Researcher: The target chain ends in a glutamate, a negative charge on a loose tail beside a largely hydrophobic helical face. The protein is a bacterial cytosolic one, possibly just a single domain, and the starting design is a 63-residue minibinder.

Target: MDRPLKRLDRIEGHVRGVKRMLTGQEDCESILVQASAIRAALNQVIIKLLEGHMETCVADCLKAGDTDEALRRLNSAMGLVLKSE

Starting binder: SLKKDIKRARKLIKLLKKNIKYYKKRYAAGGDEEDSGSIIKLEIQLKAGEKILKIAEAKLANQ

Computed backbone of the complex, before any changes:
Amino acid sequence: MDRPLKRLDRIEGHVRGVKRMLTGQEDCESILVQASAIRAALNQVIIKLLEGHMETCVADCLKAGDTDEALRRLNSAMGLVLKSE
Amino acid sequence: SLKKDIKRARKLIKLLKKNIKYYKKRYAAGGDEEDSGSIIKLEIQLKAGEKILKIAEAKLANQ
């Protein structure tokens, strides 16, 4: 499984690069391309985090006595994703 | 309670399916990476949701 911290470190560096483009007055189209790439990279981080969280919810559901908590966590996560999308 | 949480999960899963259908239509009509990302996130939730809901329903039936 990819490490979200490494991905975030790369995103942080990419954001600093875009700040330099703005300071250097690079054209808007070039900056928008880089901003879109940052958004795509962050979306991949979100997907990896969501995968890990859901795997934990399923695993908790399989343990004795944890089904109720797994279902509550599932309901919260589904609500958040539906609200954000 | 388990019964209430099961009822809510069923409703939310139904909404996930509706939203997946919506974004799949948009993506087919010329959507972009944003739409495919939304589909992936919703499908991750749906897969886990259907599995957990089955287990929870079985637990309720045994009470």
């Amino acid at each position: 499984m990819d490490r979200p911290l490494k991905r975030l470190d790369r995103i942080e560096g990419h954001v600093r690069g875009v700040k330099r483009m703005l300071t250097g007055q690079e054209d808007c189209e070039s900056i928008l391309v880089q901003a879109s790439a940052i958004r795509a990279a962050l979306n991949q981080v979100i997907i990896k985090l969501l995968e890990g969280h859901m795997e934990t919810c399923v695993a908790d559901c399989l343990k004795a006595g944890d089904t109720d908590e797994a279902l509550r966590r599932l309901n919260s996560a589904m609500g958040l994703v539906l609200k954000s999308e | 309670s388990l019964k209430k949480d099961i009822k809510r999960a069923r409703k939310l899963i139904k909404l996930l399916k509706k939203n997946i259908k919506y974004y799949k239509k948009r993506y087919a009509a010329g959507g972009d990476e944003e739409d495919s990302g939304s589909i992936i996130k919703l499908e991750i939730q749906l897969k886990a949701g259907e599995k957990i809901l089955k287990i929870a329903e079985a637990k309720l039936a045994n009470q």

How do they meet?

Modeller: Two binder helices lie against that face, with the second also reaching the terminal Glu85. All structures and outcomes here are computed, so they describe predicted interface quality, unsupported by experiment.

Researcher: What does Arg8→Glu do in the binder's first helix?

Modeller: It ranks about level with the start, which remains the incumbent. Either side chain rests against target Asn75, suggesting that charge matters little here. Binder Gln45 gains a hydrogen bond to the target's Met78 backbone, without evident benefit.

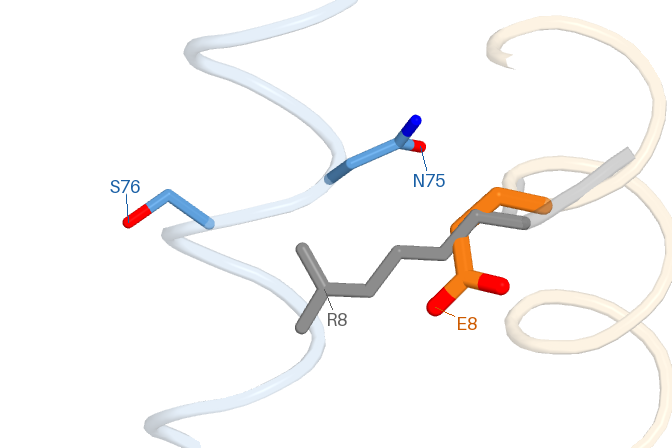
Arg8→Glu near target Asn75 and Ser76, with the old side chain gray, the new one orange and target residues blue. The close-ups each come from a single predicted structure, whose polar contacts are dashed; the text goes by what most predictions agree on, which may be fewer bonds.

Researcher: And Ala9→Ile + Ile52→Phe?

Modeller: That ranks far worse and is dropped. Ala9 only grazes target Leu71, Asn75 and Met78, while Ile52 nestles among target Cys57, Val58, Cys61, Leu71 and Leu74. The variant cannot be placed reliably. Crowding is plausible, since both side chains grow, but neither can be singled out.

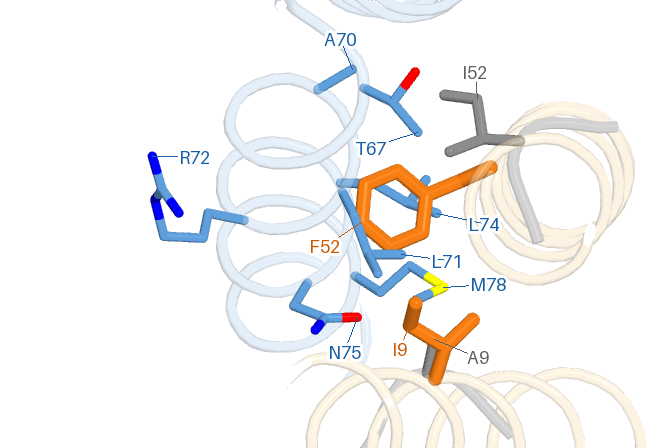
Ala9→Ile + Ile52→Phe laid onto the earlier pose, near target Leu71, Leu74, Asn75 and Met78.

Researcher: What about Asp5→Tyr + Arg8→His?

Modeller: This pair is far inferior by the score, so the start stays. Asp5 touches target Leu71 and has a backbone hydrogen bond with target Asn75, which Arg8 also meets. The rings may fit poorly here, but the variant's placement is too uncertain to show why.

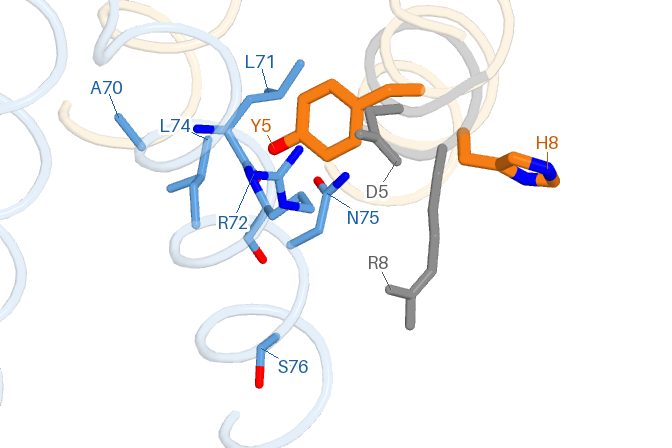
Asp5→Tyr + Arg8→His laid onto the earlier pose, near target Leu71, Arg72 and Asn75.

Researcher: In the second helix, how does Gln45→Leu + Ala48→Gln fare?

Modeller: The modelled interface improves, making this the incumbent. Leu45 keeps glutamine's contacts with target Leu50, Met54, Ala77, Met78 and Val81, giving up a hydrogen bond to the Ala77 backbone. Such greasy surroundings probably suit leucine better than an amide. Gln48 retains alanine's contact with target Met54 and extends to Val58, while binder Leu42 slips from target Val81. Either mutation could supply the gain.

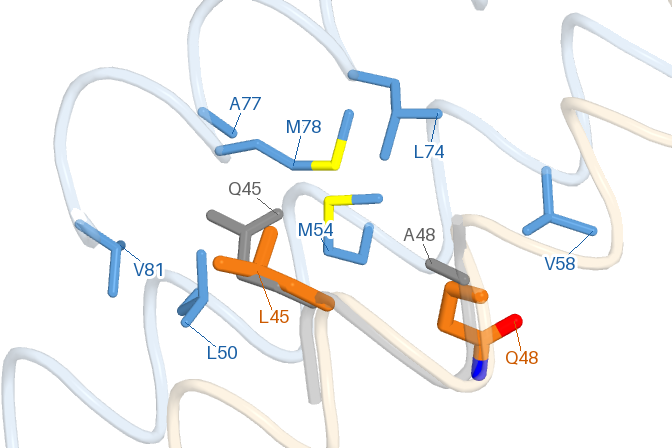
Gln45→Leu + Ala48→Gln among target Leu50, Met54, Val58, Ala77, Met78 and Val81.

Researcher: How does Arg8→Glu do on this background?

Modeller: The ranking is essentially unchanged, and Arg8 stays. Glutamate again simply takes over the contact with target Asn75.

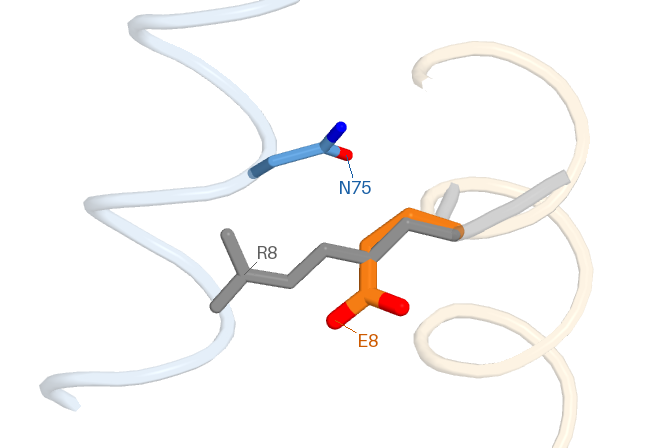
Arg8→Glu beside target Asn75.

Researcher: What comes of Leu16→Ala + Leu45→Met?

Modeller: It ranks worse and is set aside. Leu16 covers target Met78 and Leu82, which alanine scarcely reaches, while Met45 keeps leucine's partners. Farther away, binder Ile52 loses target Cys57 and Cys61, and binder Ile55 also loses Cys61. Reduced hydrophobic burial is a likely cause, though the trial doesn't separate the mutations.

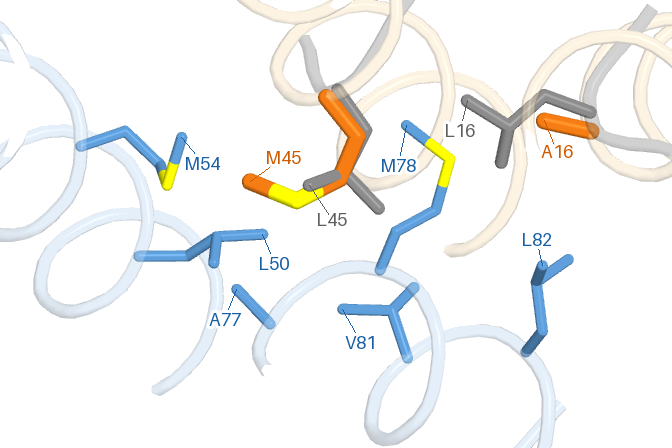
Leu16→Ala + Leu45→Met near target Leu50, Met54, Met78, Val81 and Leu82.

Researcher: And Lys41→Leu?

Modeller: The modelled interface deteriorates, so lysine stays. Its hydrocarbon stem lies along target Ile47 and Leu50, while its amino group hydrogen-bonds to target Asn43 and forms a salt bridge with Glu85. Leucine keeps the hydrophobic contacts and adds target Val81, but can make neither polar link. Binder Tyr23 and Ser38 also lose their hydrogen bonds to Glu85, and binder Ile44 leaves target Met54. The lysine seems to help hold the target's tail in place.

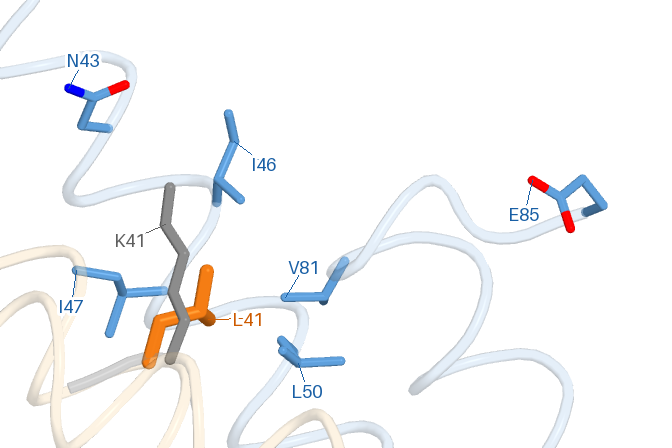
Lys41→Leu among target Asn43, Ile47, Leu50, Val81 and Glu85.

Researcher: What happens with Leu12→Asn?

Modeller: It ranks about the same and isn't adopted. Like leucine, asparagine touches target Met78 and Leu82, and it turns the contact with target Asn75 into a hydrogen bond. That may offset the loss of binder Ile13's contact with Met78 and binder Asn19's with Leu82.

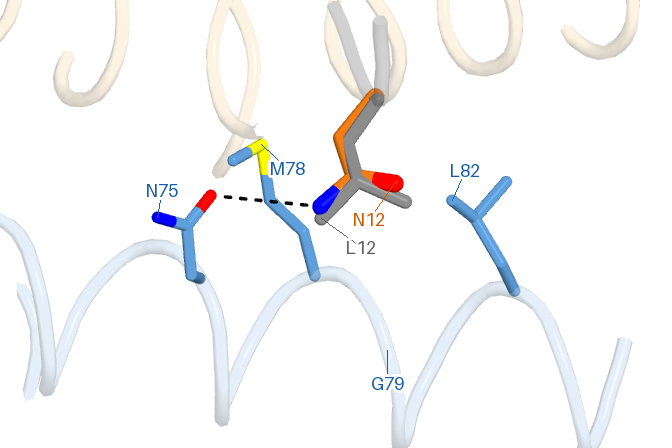
Leu12→Asn beside target Asn75, Met78 and Leu82.

Researcher: How about Leu42→Phe?

Modeller: This one is superior by the score and becomes the incumbent. Leu42 merely brushes target Val81 and Leu82, whereas the phenyl ring lies against both and reaches Glu85. The larger side chain appears to fill space that leucine leaves open.

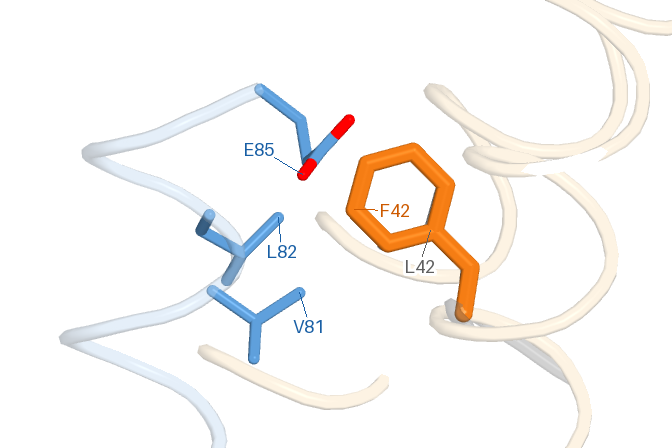
Leu42→Phe beside target Val81, Leu82 and Glu85.

Researcher: What does Gly37→Ala do?

Modeller: It ranks better and is carried forward. Glycine hardly meets target Ile47, while alanine's methyl settles against target Asn43. Alanine also favors helices more than glycine does, so a steadier second helix may contribute.

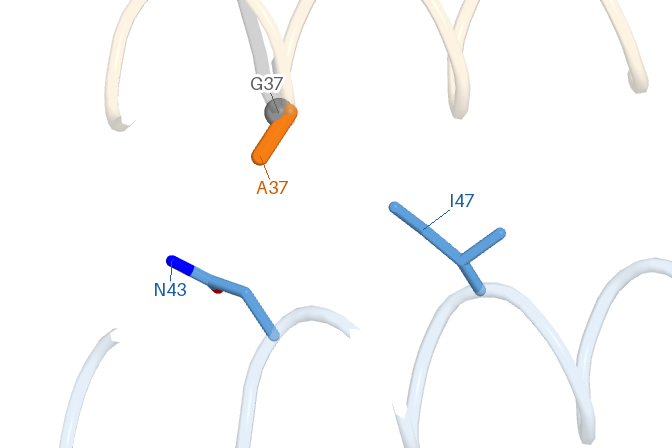
Gly37→Ala near target Asn43 and Ile47.

Researcher: And Asn19→Lys?

Modeller: The modelled interface holds steady, and Asn19 is retained. Both residues only skim target Leu82, so the added charge apparently finds little to do.

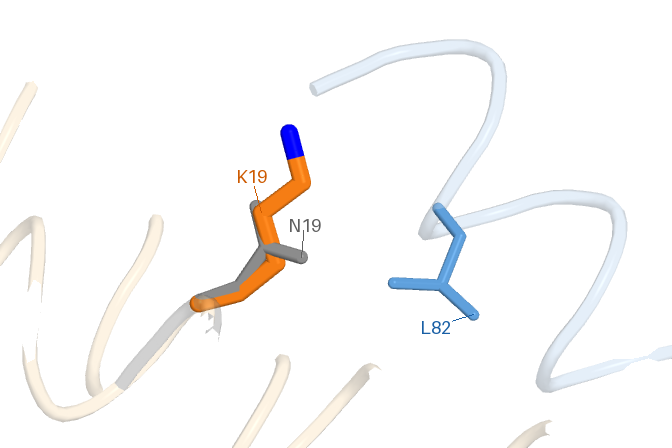
Asn19→Lys near target Leu82.

Researcher: What about Lys4→Glu + Arg8→Glu?

Modeller: By the score it is a near tie, leaving the incumbent in place. Position 4 has no lasting target contact either way, and position 8 still touches target Asn75. Neither positive charge seems needed.

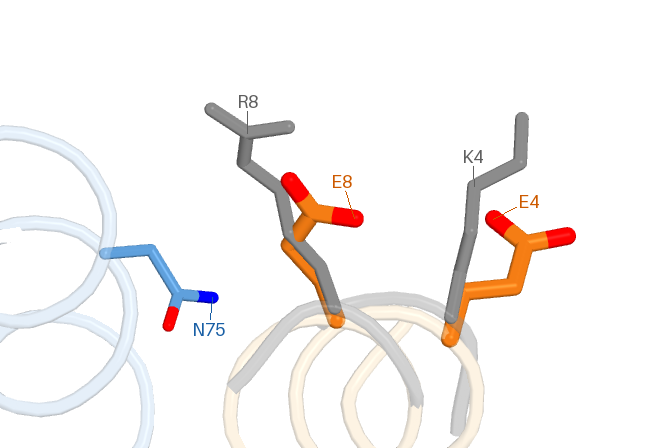
Lys4→Glu + Arg8→Glu with target Asn75.

Researcher: How does Ser38→Ala fare?

Modeller: It ranks much the same, so serine stays. Its hydrogen bond to target Glu85 gives way to a plain contact. Binder Lys41 trades some packing against Glu85 for target Val81 but keeps its salt bridge, and binder Asn19 and Glu33 pick up target Leu82 and Ala40, respectively. The hydroxyl looks dispensable, perhaps because these shifts compensate.

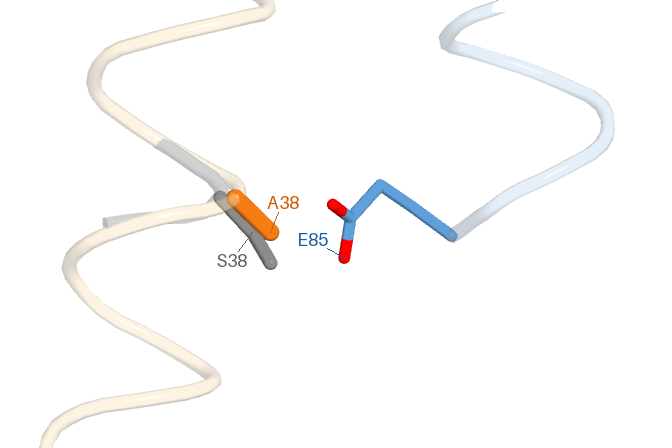
Ser38→Ala beside target Glu85.

Researcher: What comes of Leu12→Ile + Lys41→Ile?

Modeller: The modelled interface deteriorates sharply, and neither is kept. Ile12 holds target Met78 but loses Asn75 and Leu82. Ile41 touches target Ile47, Leu50 and Val81, without lysine's links to Asn43, Ile46 and Glu85. Backbone hydrogen bonds from binder Ala9 to Asn75 and binder Tyr23 to Glu85 vanish, as does binder Ile13's contact with Met78. This echoes Lys41→Leu, though isoleucine's branching near the backbone at position 12 may add to the cost.

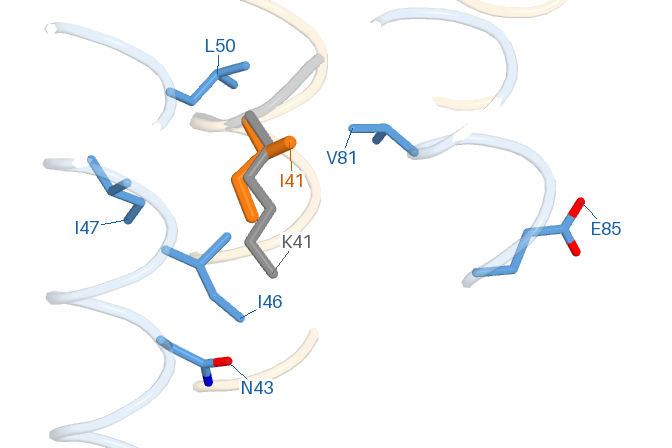
Lys41→Ile among target Asn43, Ile46, Ile47, Leu50, Val81 and Glu85.

Researcher: And Arg26→Lys?

Modeller: The ranking hardly moves, and the incumbent stands. The mutation preserves the charge, and neither side chain consistently reaches the target.

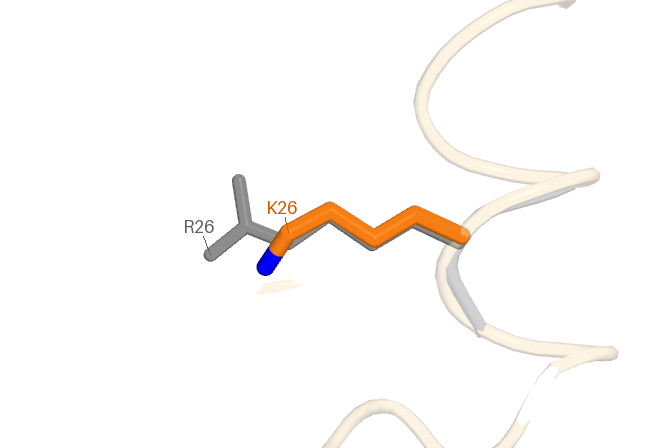
Arg26→Lys, with no target residue close enough to draw.

Researcher: What does Gly49→Val do?

Modeller: It ranks far worse and is discarded. Glycine only grazes target Leu74. Valine makes real contact there, but the binder shifts: its Ile13 loses target Met78, its Leu16 loses Leu82, and its Tyr23 loses the hydrogen bond to the Glu85 backbone. Valine probably acts as a wedge where the proteins need to lie close.

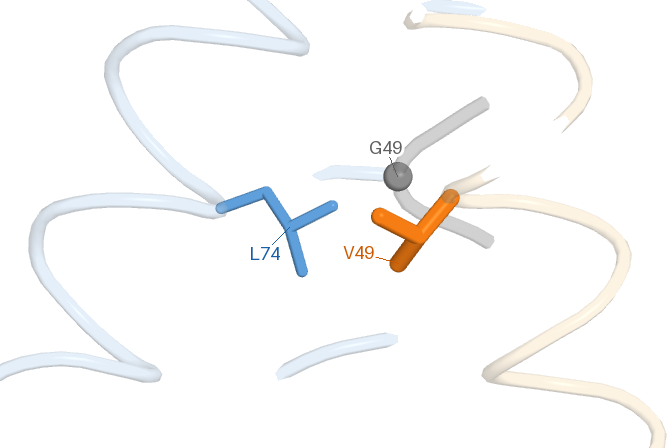
Gly49→Val beside target Leu74.

Researcher: Which design comes out best overall?

Modeller: The one carrying Gly37→Ala + Leu42→Phe + Gln45→Leu + Ala48→Gln, all in the second helix. It ranks far better than the start, and its interface is confidently predicted.

Final binder: SLKKDIKRARKLIKLLKKNIKYYKKRYAAGGDEEDSASIIKFEILLKQGEKILKIAEAKLANQ

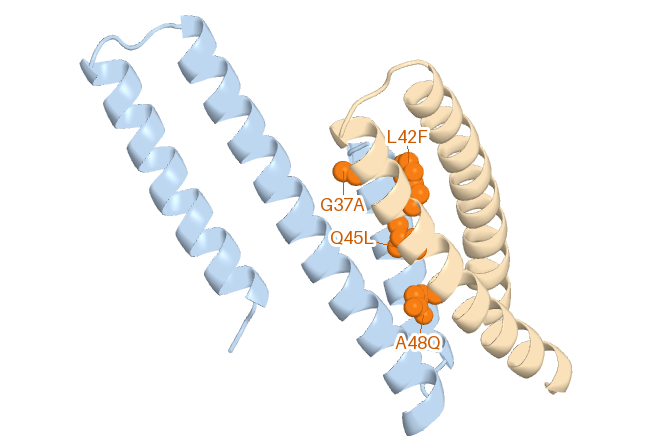
The final complex, with the target pale blue, the binder pale orange and side chains that differ from the start as orange spheres.

Researcher: So what does this target want from a binder?

Modeller: The predictions favor closely fitted hydrophobic side chains along its helical face. Binder Leu45, supported as a pair with Gln48, sits among target Leu50, Met54, Met78 and Val81, and an aromatic ring at binder position 42 covers Val81 and Leu82. Binder Leu16 against Met78 and Leu82, and Ile52 near Val58, Leu71 and Leu74, look worth keeping, though neither is changed alone.

At the polar edge, they favor lysine at binder position 41, linking target Asn43 and Glu85, with alanine at 37. Binder positions 4, 8, 19, 26 and 38 tolerate the mutations tried, and 12 accepts asparagine.

They disfavor a purely hydrophobic residue at 41, valine in place of Gly49, and the bulkier pairs tried at 9 and 52 or at 5 and 8. Added bulk appears to help where it fills a gap without disturbing neighboring contacts.